Fitting a nanobody to a helical surface of excisionase

Hydrophobic side chains tend to favor burial, while charged ones resist losing their water unless they find a partner. A binder had to accommodate both at this largely helical site on the target, an excisionase from Enterobacterales. All structures and binding effects described here were predicted by computation, and none was measured.

Target sequence: MINLDCIPISAYCQYTGESVEAINKRLQRQFWIEGVHVLKVNGAKERWIDLVEVSKWARRNKMNLSSLGG

Starting nanobody sequence: ELQLVESGGGLVQAGGSLTVSCAASGDISGILIMGWSRQAPGKERELVAEITLLGDTNYADTVKGRFTISRDNAKNTLYLQMNSLKPEDTAMYYCAAIRATDLYAVVHWGQGTQVTVSG

Backbone model:
């Protein structure tokens, strides 16, 4: 069974409204990890997003913004 | 900014059913997980249910088989269908969204909707 939890980065950005630039910044700062959250797939023209790993990241790295509340 | 507004709470008899809703508006970009938590008087807020972008769901053991979380992406609305309600389900129910920012994820909370189960 091919893992259906991964989607192309362009589809991820369209679905979530996030930019590729934001994803690249997360990778550069090592908050997201190449080979974990963002994958290169042999034969594919674009990178893929592992939504299971992204969901895990969201749960483990969430912050409260009480300091930003008015 | 992201705004979450709950509705649909109220008084219901034990054994009854109720649906609560959460409408998301404003900056809805980057929402990765949505869910419901609840807080009864004198208790800690507890996770009830959550749903991911793929539609994968997670439920607290105390509500499994009775509650169903769902999301309408076209309406940006989260639902919690509550069946076979018990008095211990009485609580303020809060909608939450985990939204990605440039570097990290942020939790946004709604104001809550009261659910009271009598009997």
């Amino acid at each position: 069974m091919i893992n259906l939890d991964c989607i192309p980065i362009s589809a991820y950005c369209q679905y979530t409204g996030e930019s590729v630039e934001a994803i690249n910044k997360r990778l550069q700062r090592q908050f997201w990890i190449e080979g974990v959250h963002v994958l290169k797939v042999n034969g594919a023209k674009e990178r893929w997003i592992d939504l299971v790993e992204v969901s895990k990241w969201a749960r483990r790295n969430k912050m409260n913004l009480s300091s930003l509340g008015g | 900014e992201l705004q979450l507004v709950e509705s649909g709470g109220g008084l219901v008899q034990a054994g009854g059913s109720l649906t609560v809703s959460c409408a998301a508006s404003g900056d809805i970009s980057g929402i990765l997980i949505m869910g419901w938590s609840r807080q009864a008087p004198g208790k800690e807020r507890e996770l009830v249910a959550e749903i991911t972008l793929l539609g994968d769901t997670n439920y607290a053991d105390t509500v499994k088989g009775r509650f169903t979380i769902s999301r309408d992406n076209a309406k940006n609305t989260l639902y919690l269908q509550m069946n076979s309600l018990k008095p211990e389900d009485t609580a303020m129910y809060y909608c939450a969204a985990i939204r990605a920012t440039d570097l990290y994820a942020v939790v946004h909370w709604g104001q809550g909707t009261q659910v009271t189960v009598s009997g």

Numbering is sequential along each chain and follows no antibody scheme. Every replacement was made in the binder, within its three recognition loops, CDR1 to CDR3, and each trial was built on and compared with the best design so far.

Trial 1 made p.Asp56Arg in CDR2, where the aspartate lay close to the target's Asp5. The replacement was computed to be favorable and was carried forward. Arginine rested against target Asp5, formed a salt bridge with it and hydrogen-bonded to target Asn3, probably turning a repulsion into an attraction.

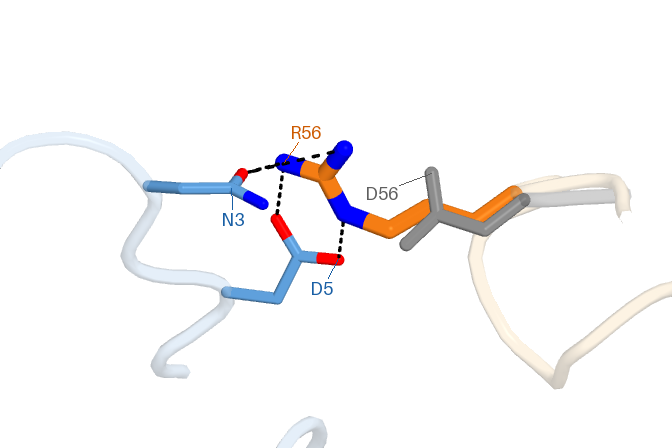
The binder's p.Asp56Arg is shown beside target Asn3 and Asp5, with the old side chain gray, the new one orange and target residues blue. In every panel, a dashed line is a polar contact in that particular model; some don't hold up in repeat predictions, and the text doesn't count them.

Trial 2, p.Arg56Leu, exchanged that arginine, the partner of target Asn3 and Asp5, for a hydrophobic residue. This was computed to be unfavorable, so arginine stayed. Leucine only grazed target Asp5, and binder Leu53 lost contact with target Tyr15. The missing charge pair was the likely cost.

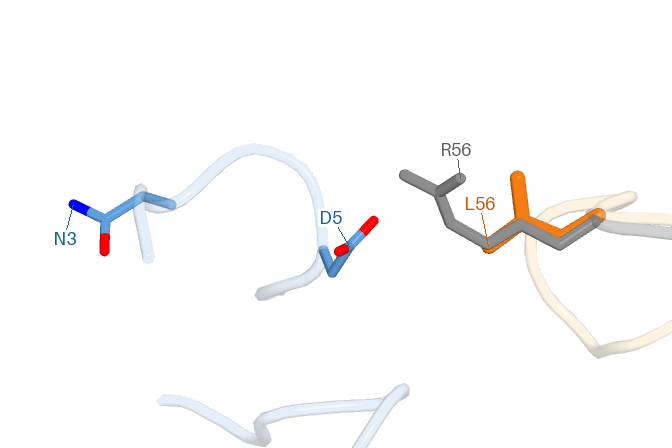
The replacement p.Arg56Leu is shown with target Asn3 and Asp5.

Trial 3 introduced p.Tyr104Pro in CDR3, where tyrosine lay against target Met63. The computed effect was neutral, and tyrosine was retained. Proline brushed target Phe31 and the binder shifted, gaining contacts with target Glu18 and Leu65 while losing some packing on Trp57 and Lys62. These changes may have offset one another.

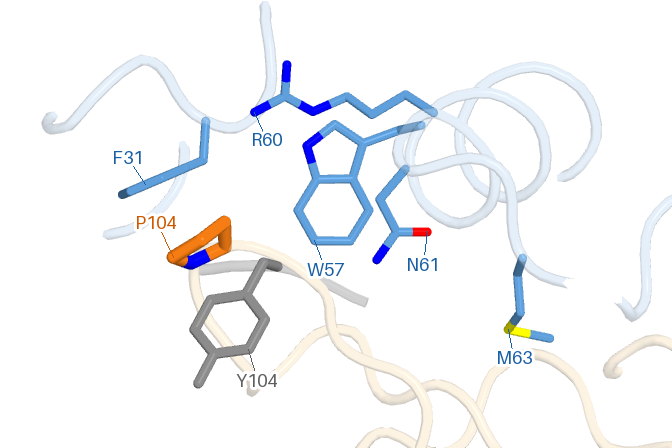
The replacement p.Tyr104Pro is shown with target Phe31, Trp57 and Met63.

Trial 4, p.Arg56Tyr, put an aromatic ring in place of the arginine paired with target Asp5. It was computed to be unfavorable and was dropped. Tyrosine still packed against that aspartate and hydrogen-bonded to it, which suggested that a neutral donor could not match a positive charge here.

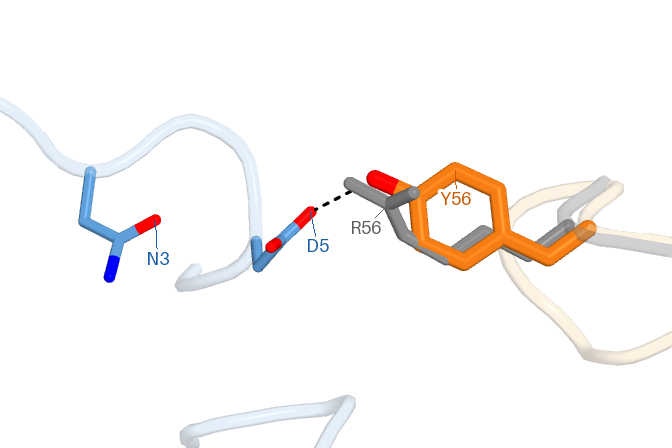
The replacement p.Arg56Tyr is shown with target Asn3 and Asp5.

Trial 5 made p.Ala105Gly in CDR3. The alanine nestled against target Trp57, Ala58 and Lys62 and shared a backbone hydrogen bond with Met63. Removing its methyl group was computed to be unfavorable, and alanine stayed. Glycine made only glancing contacts, and binder Ile98, Leu103 and Val106 each lost packing. A more flexible, less well seated loop was a plausible cause.

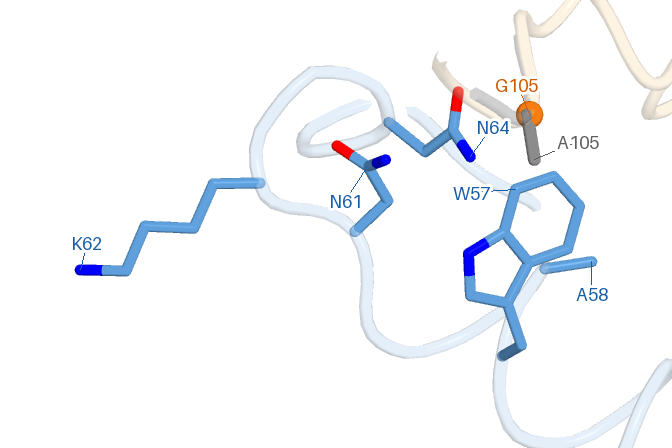
The replacement p.Ala105Gly is shown with target Trp57, Ala58 and Lys62.

Trial 6 combined p.Ala100Val and p.Val107Ile in CDR3. The alanine touched target Trp57, while the original valine touched target Lys62 and hydrogen-bonded to the Met63 backbone. The pair was computed to be favorable, and both were kept. Binder Val100 additionally reached target Glu18 and Arg26, and Ile107 added target Asn64, although binder Leu32 left target Trp57 and binder Thr101 lost a backbone hydrogen bond to target Arg26. Fuller packing probably helped, but neither replacement could be credited alone.

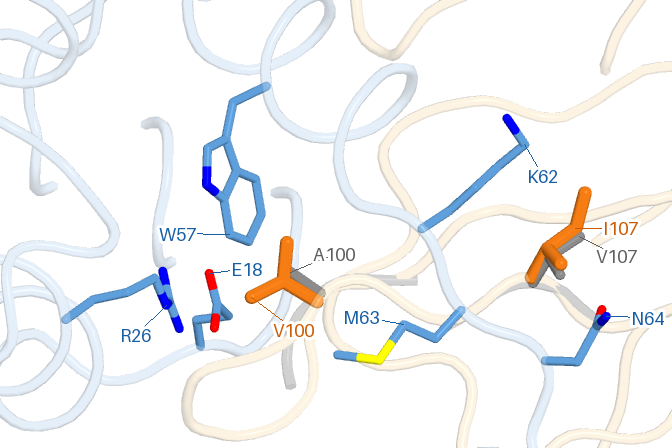
The replacements p.Ala100Val and p.Val107Ile are shown with target Glu18, Arg26, Trp57, Lys62, Met63 and Asn64.

Trial 7, p.Thr101Val, swapped a hydroxyl for a methyl group at a CDR3 position that now had no persistent target contact. The change was computed to be favorable and joined the best design so far. Valine made no lasting contact either, so the contacts did not explain the gain.

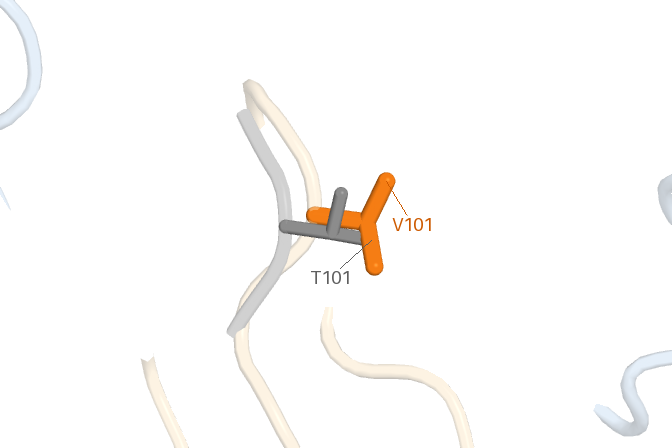
The replacement p.Thr101Val is shown, with no target residue near enough to draw.

Trial 8 paired p.Ser29Thr in CDR1 with p.Ile107Leu in CDR3. The serine skimmed target Thr16, and the isoleucine lay against target Lys62 and Asn64. Together they were computed to make little difference, and neither was kept. Threonine met target Gly17 and Glu18, while leucine preserved the backbone bond to target Met63 but lost Asn64. Either both changes were tolerated or their effects cancelled.

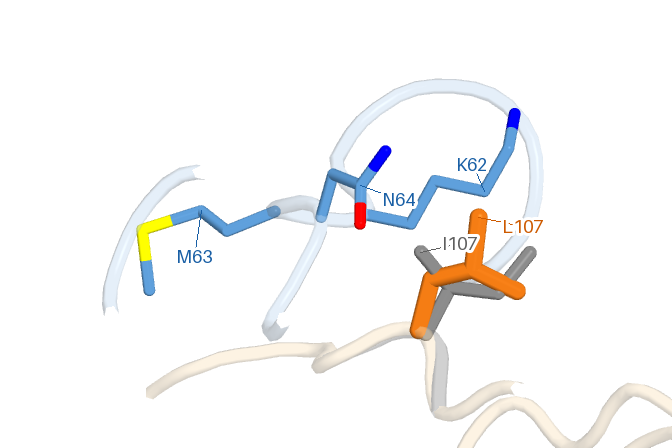
The replacement p.Ile107Leu is shown with target Lys62, Met63 and Asn64.

Trial 9 joined p.Thr52Ala in CDR2 with p.Val100Asn in CDR3. The threonine lightly touched target Ser55 and Arg59, and the valine packed against target Glu18, Arg26 and Trp57. The computed outcome was essentially unchanged, so the pair was set aside. Alanine grazed target Ser55, while asparagine left target Trp57 and hydrogen-bonded to Tyr12 and Glu18. Polar bonds may have compensated for lost packing.

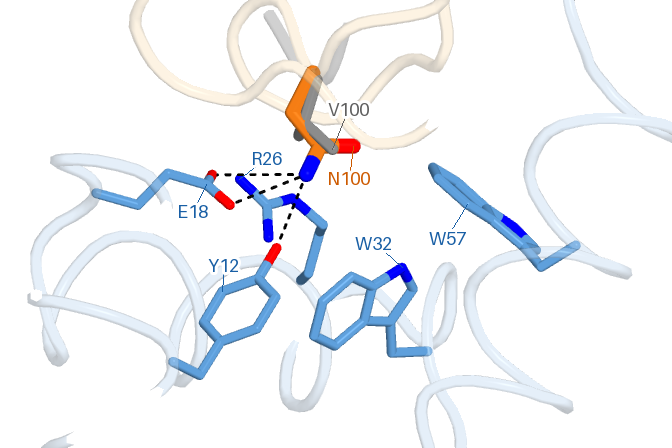
The replacement p.Val100Asn is shown with target Tyr12, Glu18, Arg26 and Trp57.

Trial 10 made p.Leu32Ile in CDR1 and p.Glu50Gln in CDR2. The leucine sat against target Tyr12 and Val54, and the glutamate formed a salt bridge with target Arg59. This combination was computed to be strongly unfavorable and was discarded. The binder could no longer be placed reliably on the target. Altered branching, the lost charge or both could have been responsible.

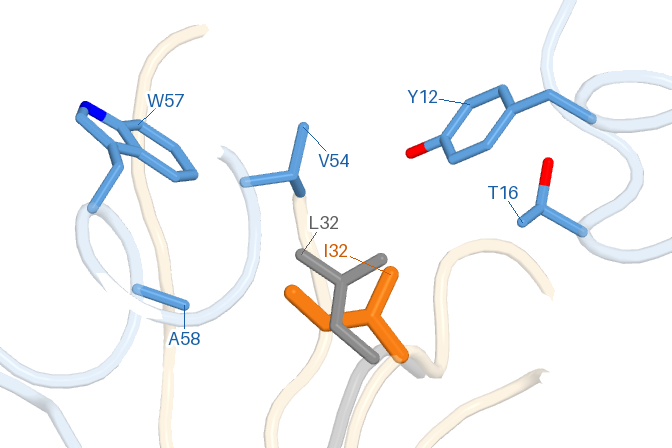
The replacement p.Leu32Ile is shown with target Tyr12, Val54 and Trp57.

Trial 11 tested p.Ile98Phe in CDR3, where isoleucine contacted target Ala58 and Lys62. The result was computed to be highly unfavorable, and isoleucine remained. Phenylalanine kept those contacts and added target Arg59, but binder Val106 lost target Leu68. The bulkier ring may have disturbed the loop's seating, though the contacts did not fully explain so large a penalty.

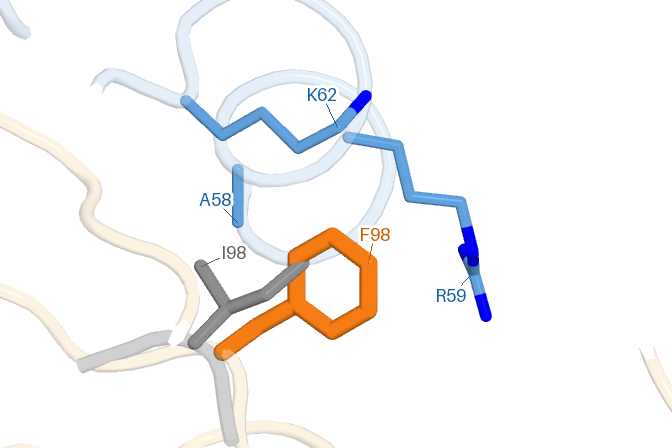
The replacement p.Ile98Phe is shown with target Ala58, Arg59 and Lys62.

Trial 12 combined p.Leu103Asp and p.His108Ile in CDR3. The leucine spanned target Lys25, Arg26, Arg29 and Phe31, and the histidine rested on target Leu65. Computed to be unfavorable, the pair was not adopted. Aspartate kept target Phe31 and formed a salt bridge with Arg29, but binder Asp102 lost its bridge to target Lys25, and isoleucine scarcely reached target Leu65. Trading one salt bridge for another apparently did not repay the reduced packing, though the two replacements were not separated.

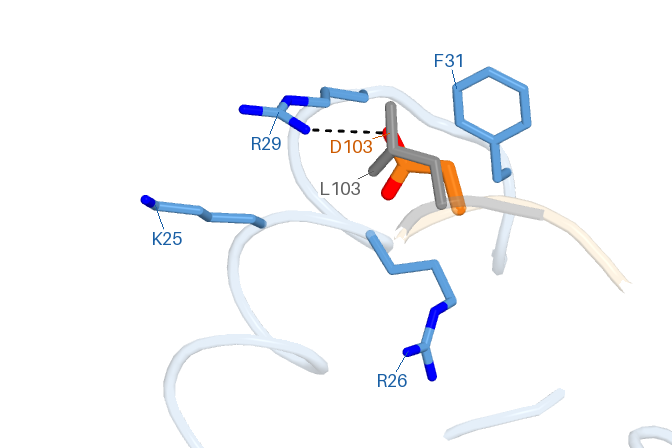
The replacement p.Leu103Asp is shown with target Lys25, Arg26, Arg29 and Phe31.

Trial 13 brought together p.Thr52Glu and p.Ala105Trp. The threonine lay at the edge of target Ser55 and Arg59, and the alanine fitted against target Trp57, Ala58 and Lys62. The variant was computed to be strongly unfavorable and was dropped. No dependable bound arrangement emerged. Tryptophan was plausibly too large for the alanine's space, although the glutamate may also have contributed.

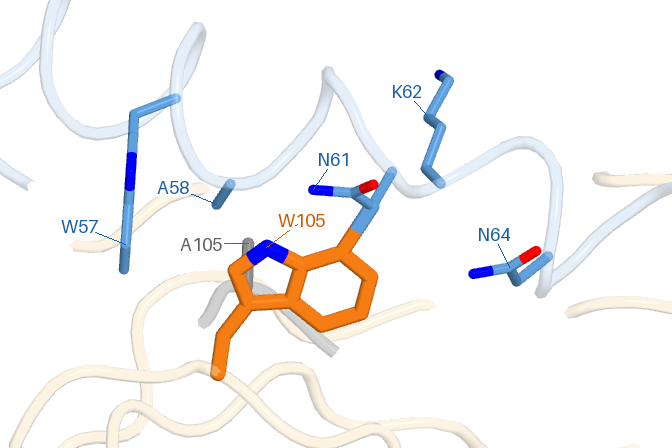
The replacement p.Ala105Trp is shown with target Trp57, Ala58 and Lys62.

Trial 14, p.Gly30Ala, added a methyl group in CDR1, where the glycine backbone hydrogen-bonded to that of target Thr16. The effect was computed to be about neutral, and glycine stayed. Alanine preserved the bond and touched target Glu18, while binder Val100 lost contact with target Arg26, perhaps an even exchange.

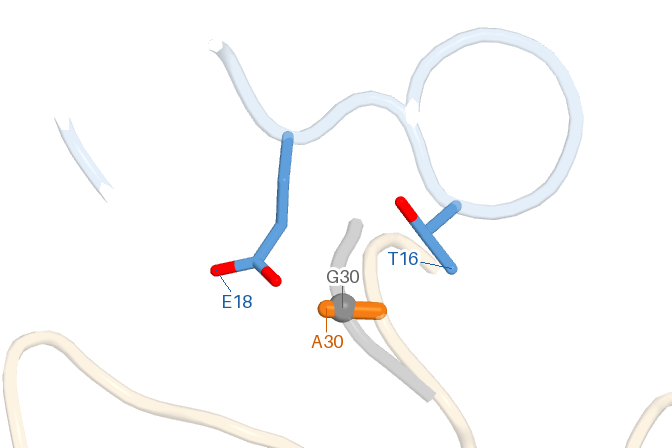
The replacement p.Gly30Ala is shown with target Thr16 and Glu18.

Trial 15 made p.Leu103Pro, changing the leucine that lay across target Lys25, Arg26, Arg29 and Phe31. Proline was computed to be unfavorable and was not kept. It reached only target Arg29 and Phe31. Neighboring binder Asp102 lost its salt bridge to target Lys25 and its backbone hydrogen bond to Arg26, and approached the like-charged target Glu18. Proline's constrained backbone probably reshaped this stretch of CDR3.

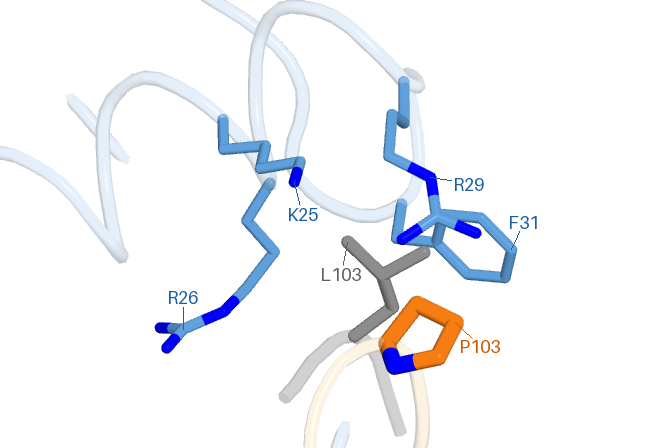
The replacement p.Leu103Pro is shown with target Lys25, Arg26, Arg29 and Phe31.

Trial 16 introduced p.Ile33Gln in CDR1, where isoleucine pressed against target Ser55 and Arg59. This was computed to be very unfavorable, so isoleucine was retained. Glutamine only skimmed those residues. Although binder Ser29 gained target Gly17, CDR3 lost packing on target Ala58 and Leu68, along with the backbone bond from binder Ile107 to target Met63. The branched hydrophobic residue may therefore have supported the interface beyond its own contacts.

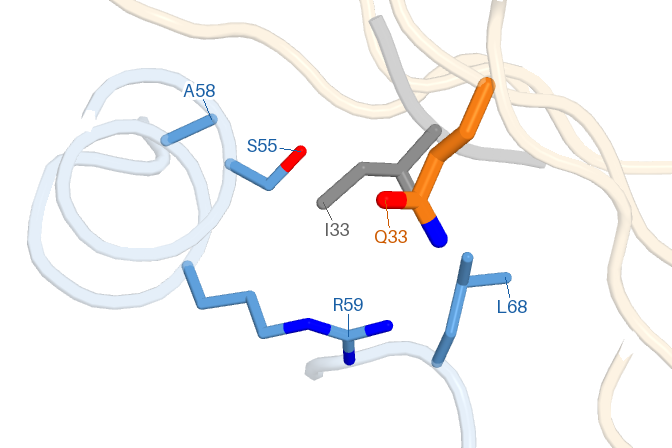
The replacement p.Ile33Gln is shown with target Ser55, Ala58, Arg59 and Leu68.

The best design overall carried p.Asp56Arg, p.Ala100Val, p.Thr101Val and p.Val107Ile. It was computed to be far more favorable than the start, and its interface was predicted with confidence.

Final nanobody sequence: ELQLVESGGGLVQAGGSLTVSCAASGDISGILIMGWSRQAPGKERELVAEITLLGRTNYADTVKGRFTISRDNAKNTLYLQMNSLKPEDTAMYYCAAIRVVDLYAVIHWGQGTQVTVSG

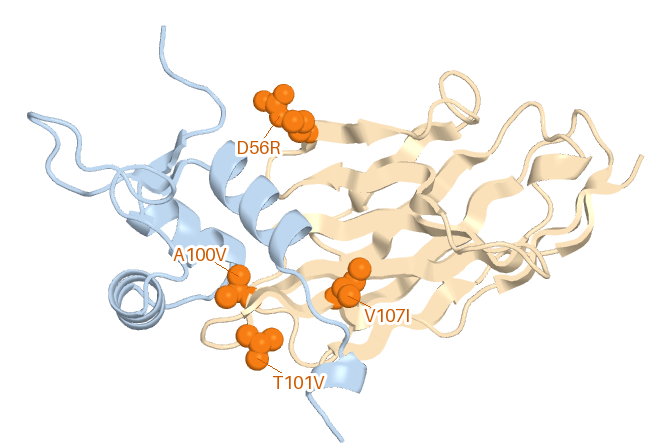
The whole final complex is shown with the target pale blue, the binder pale orange and side chains that differ from the start as orange spheres.

Taken together, the predictions favored closely fitted hydrophobic packing accompanied by complementary charges. Binder position 56 did best with arginine facing target Asp5, ahead of aspartate, leucine and tyrosine. The final model also paired binder Glu50 with target Arg59 and binder Asp102 with target Lys25, and packed binder Leu32, Leu53 and Leu54 around target Tyr12, Tyr15 and Leu51, though none of these binder residues was varied alone.

Elsewhere in the binder, the predictions favored isoleucine at 33 and 98 and a small alanine at 105 along the target helix bearing Ala58, with leucine at 103 against target Lys25, Arg26, Arg29 and Phe31. Valine at 100 and isoleucine at 107 helped as a pair, valine at 101 helped without an evident contact, and positions 30 and 104 each tolerated a change. The predictions argued against glutamine at 33, phenylalanine at 98, proline at 103 and glycine, or probably a large ring, at 105. They also disfavored changing Leu32 and Glu50 together, and variants that broke the backbone bonds from binder positions 105 and 107 to target Met63.